# Shaping a minibinder to a phloem protein's aromatic surface

The surface that the binder covered was rich in tryptophan and tyrosine and bordered by charged side chains. It belonged to PHLOEM PROTEIN 2-LIKE A9-like, from asterids. Every structure and effect described here was predicted, with no input from binding measurements.

Target: MTSNPHFEGNPDLFYCDKNLQKTKIYPGALSIVWGNDGRYWKPIKQTKPSYADGEMPPAELIQVNWLEVTGSVEVKRNRRYSVQFQVSLTQDAFGWGNSPVYFMAKREGCSKSQVIWRKCSLSSMPAGRKIYVPGNLVVDSGNALQLQFGLYEVWTGKWKGGLKIHHVLVEPAAL

Starting binder, 65 residues: MTKEERIEEVQDLLELMSSFEENGFGPFDYDEDDDESDREDYKSFEEEMKKFRAELEEELKELQQ

Modelled complex:
Amino acid sequence: MTSNPHFEGNPDLFYCDKNLQKTKIYPGALSIVWGNDGRYWKPIKQTKPSYADGEMPPAELIQVNWLEVTGSVEVKRNRRYSVQFQVSLTQDAFGWGNSPVYFMAKREGCSKSQVIWRKCSLSSMPAGRKIYVPGNLVVDSGNALQLQFGLYEVWTGKWKGGLKIHHVLVEPAAL
Amino acid sequence: MTKEERIEEVQDLLELMSSFEENGFGPFDYDEDDDESDREDYKSFEEEMKKFRAELEEELKELQQ
């Protein structure tokens, strides 16, 4: 095959407020399984916004039976961070009642026992409303300068669609 | 899509599944301190993923006839 069906993001597609330690990771910076296949995802924009803290079009899921969206972010050592995906559902969204999705975050180089997982049901979201999920995904950076995160539903083999991912927000967590 | 394209897709899915299992089966690496509800979730996902893999393997076999 002459093209990769999986979307590999451009790591430069983020906005970082250094003073607040707040980073917005745009959809074009994410790694998305099947993300280059127009049967499964709409084309994902990789151009940077023309101004700081701008908005980009969301990554829009048409349908998949393997949902895996991952990314990374530069952080400072010895800090706590909240990781949230801003998402919404389209009017024709489906399949989210079959199982929850799982969000993951970890510091680079941690053991498997230090990986944080949070279950989240998307089935009750009103169509069109942007929300931050999961709301309780907090990870320590320890000695690492990078965090890794993801959104997963890879277990059921069931089809689901109509999810929009607007950005991933990484910011200091309150203790 | 063509038969050959579907074969490649199924092979990619099986490779993703194997890689995911090798790097971590998600929230399913638990220890003795995990509560009972988490253990039941692990069991259910393991069963679901076995079914998913079996369906993909059967489809691949049929496509390669």
């Amino acid at each position: 095959m002459t093209s990769n069906p999986h979307f590999e993001g451009n790591p430069d597609l983020f906005y970082c407020d250094k003073n607040l330690q707040k980073t917005k990771i745009y959809p074009g910076a994410l790694s998305i399984v099947w993300g280059n296949d127009g049967r499964y995802w709409k084309p994902i924009k990789q151009t940077k916004p023309s101004y700081a803290d701008g908005e980009m079009p969301p990554a829009e899921l048409i349908q998949v039976n393997w949902l895996e969206v991952t990314g990374s972010v530069e952080v400072k050592r010895n800090r706590r961070y909240s990781v949230q995906f801003q998402v919404s559902l389209t009017q024709d969204a489906f399949g989210w009642g079959n199982s929850p999705v799982y969000f993951m975050a970890k510091r680079e180089g941690c053991s498997k026992s230090q990986v944080i997982w949070r279950k989240c049901s998307l089935s009750s979201m009103p169509a069109g409303r942007k929300i931050y999920v999961p709301g309780n995904l907090v990870v320590d950076s320890g000695n690492a300068l990078q965090l890794q995160f993801g959104l997963y539903e890879v277990w059921t083999g069931k089809w689901k669609g109509g999810l929009k991912i607007h950005h991933v927000l990484v910011e200091p967590a309150a203790l | 899509m063509t038969k050959e394209e579907r074969i490649e897709e199924v092979q990619d899915l099986l490779e993703l599944m194997s890689s995911f299992e090798e790097n971590g089966f998600g929230p399913f690496d638990y220890d003795e301190d995990d509560d009972e509800s988490d253990r039941e979730d692990y069991k259910s996902f393991e069963e679901e993923m076995k079914k998913f893999r079996a369906e993909l393997e059967e489809e691949l076999k049929e496509l390669q006839q």

The binder's first helix lay along target Trp34 and Trp66, its connecting loop met Trp117, and its second helix covered Tyr102 and Val154 to Gly157. Each variant was made from, and compared with, the best design so far: the baseline. All mutations were in the binder.

## 1. Positions 9 and 29

Glutamate 9 to asparagine, with aspartate 29 to methionine, made binding less likely, by the model. Glu9, in the first helix, had formed a salt bridge to target Arg39 and a hydrogen bond to Tyr40, while loop residue Asp29 had no steady partner. The variant could not be placed reliably, so its contacts were unknown.

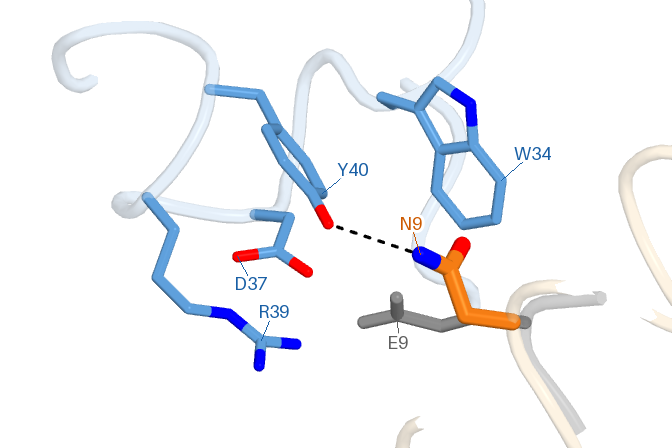
Glutamate 9 to asparagine near Trp34, Arg39 and Tyr40, with the old side chain gray, the new orange and the target blue. Each close-up shows one of several predicted models, with close polar atoms joined by dashes; the text goes by what most predictions agree on, which may be fewer bonds.

## 2. Positions 23 and 29

The model rated asparagine 23 to aspartate, plus aspartate 29 to asparagine, less likely to bind. Asn23, in the first helix, had only grazed target Lys112. Such sparse contacts did not explain why the placement became uncertain.

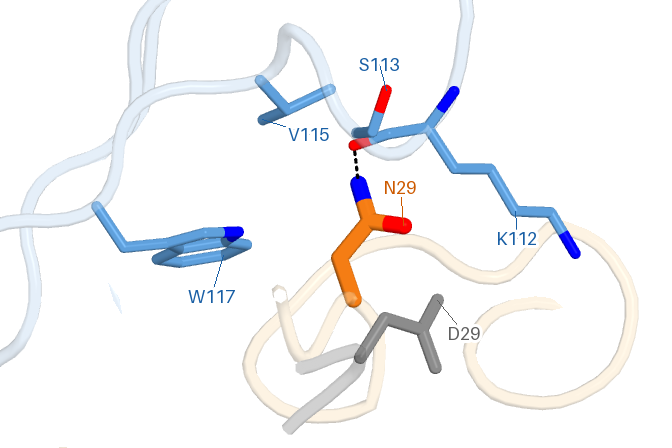
Aspartate 29 to asparagine near target Lys112 and Trp117.

## 3. Positions 20 and 25

Phenylalanine 20 to leucine and phenylalanine 25 to tyrosine left predicted binding far less likely. Phe20, in the first helix, had nestled among target Trp66, Tyr152, Val154 and Trp155; loop residue Phe25 had no lasting contact. No clear pose emerged, perhaps because leucine filled that aromatic site poorly.

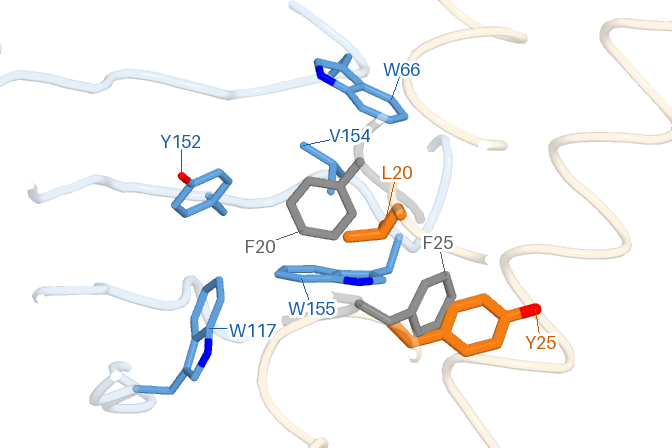
Phenylalanine 20 to leucine and phenylalanine 25 to tyrosine near target Trp66, Tyr152 and Trp155.

## 4. Positions 17 and 41

With methionine 17 to leucine and aspartate 41 to alanine, the modelled chance of binding fell. Met17 had rested on target Trp66, and Asp41, in the second helix, had paired with Lys119. Alanine cannot form that salt bridge, but either mutation could have caused the uncertain docking.

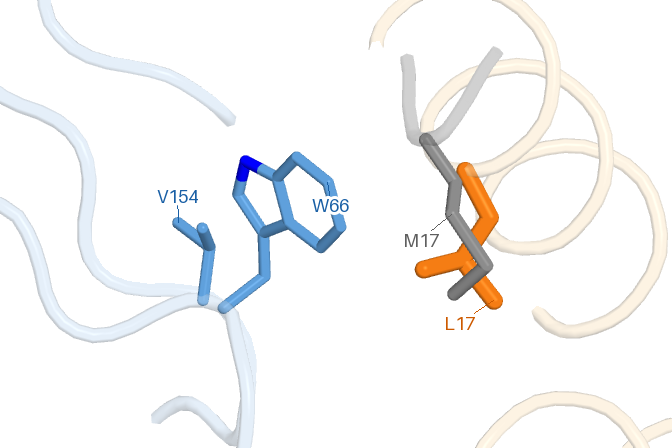
Methionine 17 to leucine near target Trp66 and Val154.

## 5. Positions 9 and 52

Glutamate 9 to glutamine, alongside phenylalanine 52 to isoleucine, was less likely to bind, by the model. Phe52, in the second helix, had covered target Asn65, Trp66, Thr156 and Gly157. Branched isoleucine may have replaced its flat ring poorly, though no dependable pose showed this.

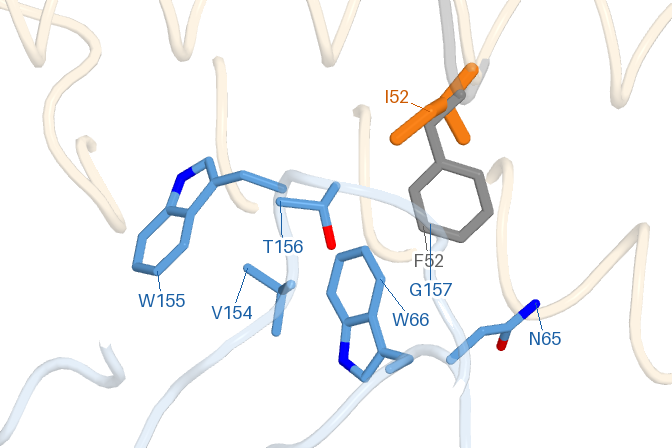
Phenylalanine 52 to isoleucine, overlaid on the earlier pose near target Asn65, Trp66 and Thr156.

## 6. Positions 45 and 52

Phenylalanine 45 to isoleucine and phenylalanine 52 to serine made binding far less likely in the model. Phe45 had leaned against target Tyr102 and Trp155. Stripping both rings from the second helix probably cost much nonpolar packing, and the arrangement was unresolved.

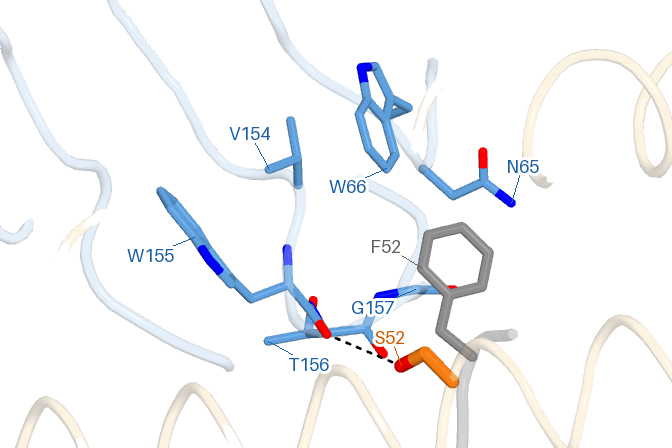
Phenylalanine 52 to serine near target Asn65, Trp66 and Thr156.

## 7. Positions 1 and 22

After methionine 1 to phenylalanine and glutamate 22 to threonine, the model judged binding less likely. Terminal Met1 had touched target Arg39, while Glu22, in the first helix, had no regular partner. These contacts offered little explanation for the unreliable pose.

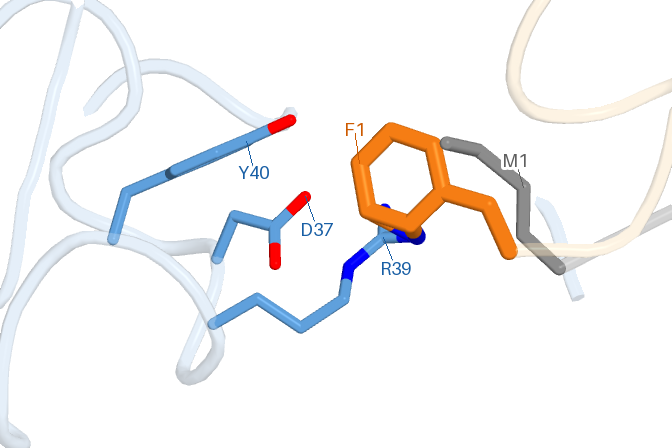
Methionine 1 to phenylalanine near target Arg39.

## 8. Positions 25 and 52

Phenylalanine 25 to methionine, with phenylalanine 52 to tryptophan, was far more likely to bind, by the model. Flexible Met25 reached target Trp117 and Tyr152, while Trp52 kept the old ring's partners and added Val154. Binder Met1 left Arg39. Broader nonpolar coverage plausibly helped, and both mutations entered the baseline.

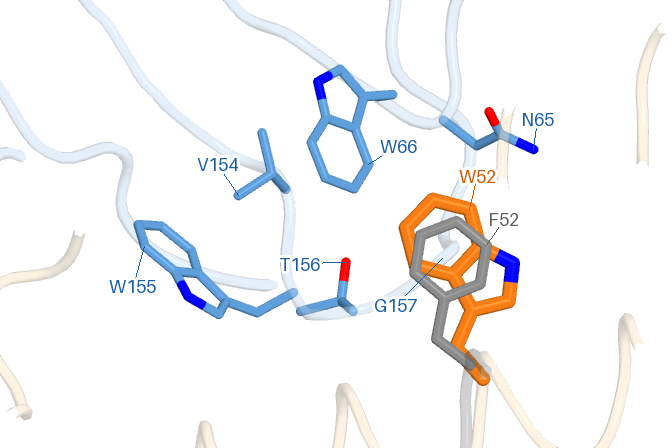
Phenylalanine 52 to tryptophan near target Trp66, Val154 and Thr156.

## 9. Positions 9, 20, 26 and 48

Glutamate 9 to arginine, phenylalanine 20 to glutamate, glycine 26 to histidine and glutamate 48 to serine together made predicted binding far less likely. Gly26 had brushed target Trp117, and Glu48 had touched Thr156. The pose was uncertain, but a positive charge near Arg39 and a negative one in Phe20's nonpolar site were plausible liabilities.

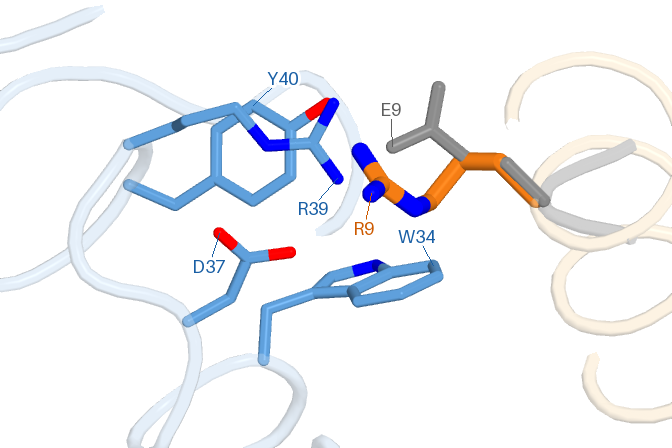
Glutamate 9 to arginine, overlaid on the earlier pose near target Asp37 and Arg39.

## 10. Positions 8 and 52

Glutamate 8 to arginine and tryptophan 52 to phenylalanine lowered the modelled likelihood of binding. Arg8, in the first helix, only skimmed target Thr2. Phe52 lost Val154, and binder Met25 lost Tyr152. This suggested that the larger ring mattered, although the reversal was not tested alone.

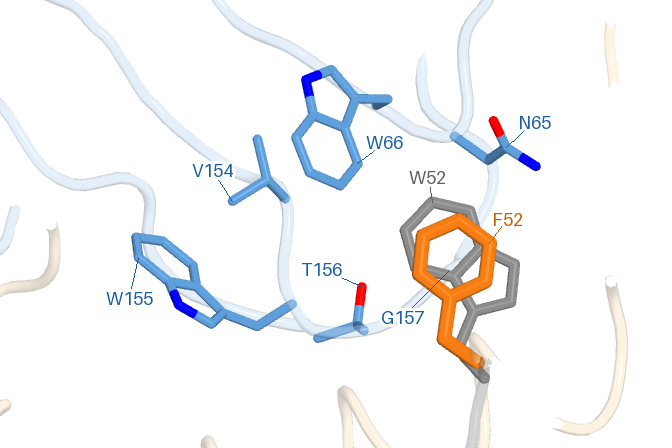
Tryptophan 52 to phenylalanine near target Trp66 and Val154.

## 11. Positions 9, 16, 28 and 29

Glutamate 9 to asparagine, leucine 16 to isoleucine, phenylalanine 28 to glutamine and aspartate 29 to glutamate gave a variant far less likely to bind, by the model. Asn9 gave up the salt bridge to target Arg39, Ile16 lost Val33, and loop residue Gln28 lost Trp155. Glu29 made no steady contact. The losses may have added up.

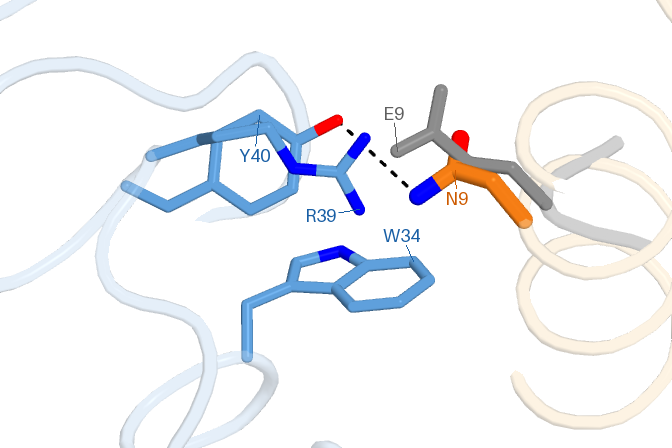
Glutamate 9 to asparagine near target Trp34, Arg39 and Tyr40.

## 12. Positions 12, 16, 30 and 38

Aspartate 12 to phenylalanine, leucine 16 to lysine, tyrosine 30 to phenylalanine and aspartate 38 to threonine made binding more likely, by the model. In the first helix, Phe12 extended from target Trp34 to His6 and Val33. Lys16 left Val33 but kept Trp66 and paired with Glu68, a job suited to its nonpolar stem and charged tip. Phe30 stayed disengaged, and Thr38 grazed Tyr102 and Lys119. Binder Trp52 traded Val154 for Trp155, which Phe20 lost. All four mutations were carried forward.

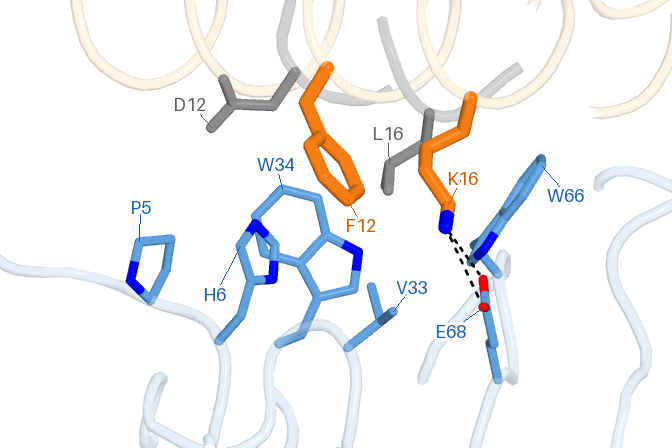
Aspartate 12 to phenylalanine and leucine 16 to lysine near target His6, Trp34, Trp66 and Glu68.

## 13. Positions 9 and 16

Binding became less likely in the model with glutamate 9 to aspartate and lysine 16 to arginine. The salt bridges to target Arg39 and Glu68 survived. Shorter Asp9 lost its packing against Tyr40 while keeping the hydrogen bond, at most a partial explanation.

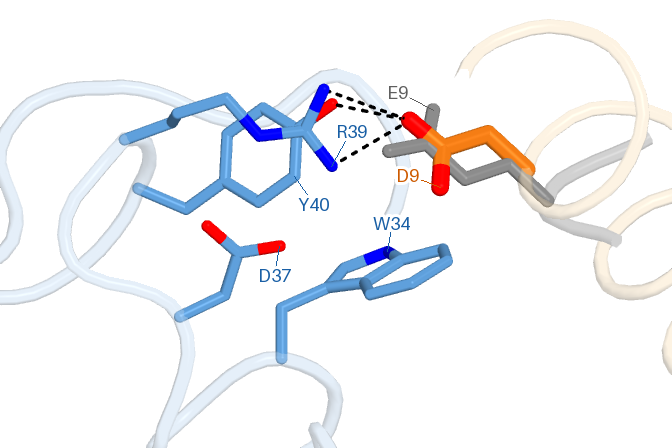
Glutamate 9 to aspartate near target Arg39 and Tyr40.

## 14. Positions 8, 9, 20 and 29

Glutamate 8 to aspartate, glutamate 9 to aspartate, phenylalanine 20 to glutamine and aspartate 29 to glutamate reduced the predicted chance of binding. Glu29 preserved a salt bridge that Asp29 had by then formed with target Lys112. Polar Gln20 only skirted the aromatic site, and binder Met49 lost Trp66 and Val154, suggesting a loosened nonpolar core.

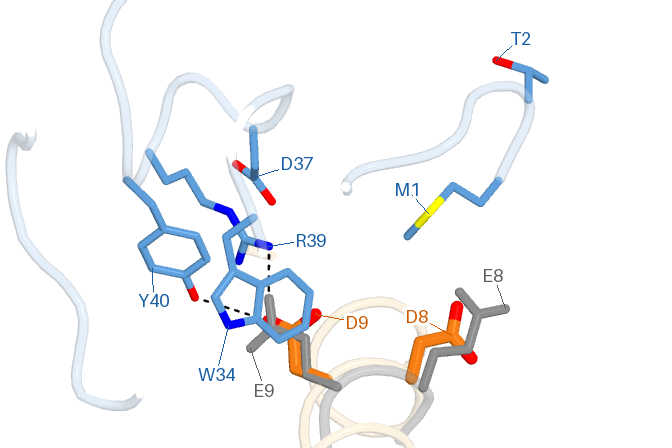
Glutamates 8 and 9 to aspartate near target Thr2, Arg39 and Tyr40.

## 15. Positions 9 and 38

Glutamate 9 to glutamine, paired with threonine 38 to tyrosine, was more likely to bind, by the model. Neutral Gln9 kept target Trp34 and the Tyr40 hydrogen bond. Binder Glu5 took over both the Arg39 salt bridge and the unfavorable proximity to Asp37. In the second helix, Tyr38 lay against target Tyr102, Arg118 and Lys119 and hydrogen-bonded to Lys119's backbone. Its reach plausibly helped, and the pair joined the baseline.

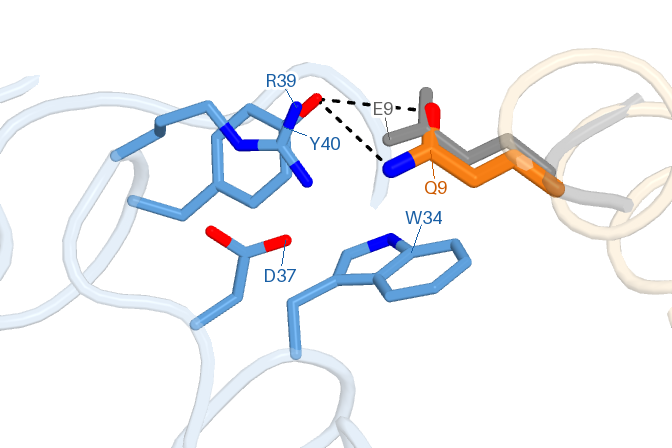
Glutamate 9 to glutamine near target Trp34, Asp37, Arg39 and Tyr40.

## 16. Positions 48 and 49

Glutamate 48 to serine and methionine 49 to phenylalanine left the modelled likelihood of binding about the same. In the second helix, Ser48 added a hydrogen bond to target Trp155's backbone, while Phe49 exchanged Val154 for Trp66. Gains and losses may have balanced, and the baseline stood.

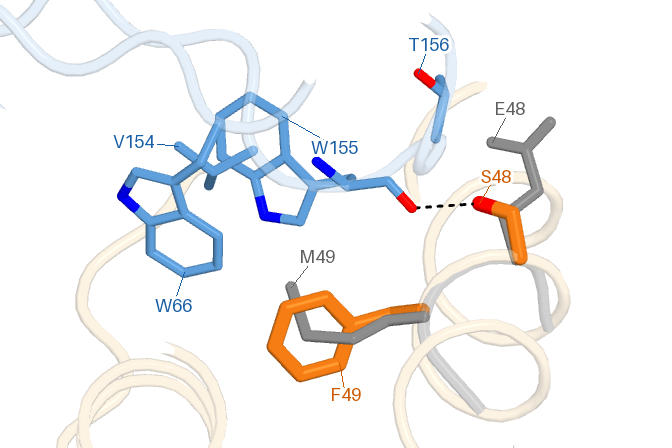
Glutamate 48 to serine and methionine 49 to phenylalanine near target Trp66, Val154 and Trp155.

## 17. Positions 9, 26, 29 and 48

Glutamine 9 to alanine, glycine 26 to methionine, aspartate 29 to glutamate and glutamate 48 to methionine made predicted binding less likely. Both methionines reached target Trp155, but the hydrogen bonds to Tyr40 and Trp117 and the salt bridge to Lys112 disappeared. Extra packing apparently did not repay those polar losses.

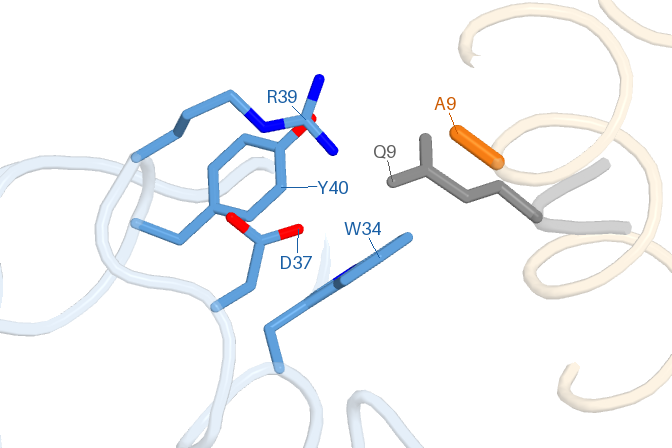
Glutamine 9 to alanine near target Trp34 and Tyr40.

## 18. Positions 16 and 52

By the model, lysine 16 to tyrosine with tryptophan 52 to methionine was far less likely to bind. No trustworthy pose remained. Losing both the charge paired with target Glu68 and the broad ring over Trp66 was a plausible cause.

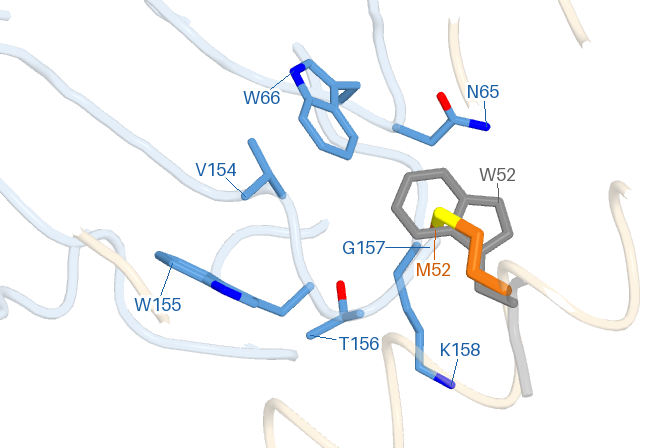
Tryptophan 52 to methionine, overlaid on the earlier pose near target Asn65, Trp66 and Trp155.

## What the predictions favored

Variant 15 was the best overall, with a confidently modelled interface and a far higher predicted likelihood of binding than the start.

Final binder: MTKEERIEQVQFLLEKMSSFEENGMGPFDFDEDDDESYREDYKSFEEEMKKWRAELEEELKELQQ

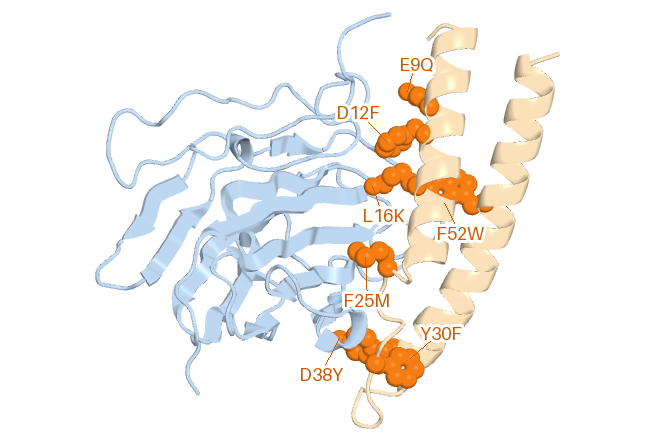
The final complex, with the target pale blue, the binder pale orange and side chains differing from the start as orange spheres.

Because mutations came in groups, individual preferences remained inferences. The predictions favored aromatic binder residues on the target's aromatic surface: Phe12 at Trp34, Phe20 and Trp52 at Trp66, and Tyr38 and Phe45 at Tyr102. Nonpolar Leu13, Met17, Pro27 and Met49 filled in around them. Met25 was retained, but no longer made steady contact.

At the rim, the model favored matched polar partners: binder Glu5 with target Arg39, Gln9 with Tyr40, Lys16 with Glu68, Asp29 with Lys112, Asp41 with Lys119, and Gly26's backbone with Trp117. The changes to avoid, by these predictions, were replacing the rings at binder positions 20 and 52 with nonaromatic side chains, shortening position 9, and trading established polar contacts for nonpolar bulk.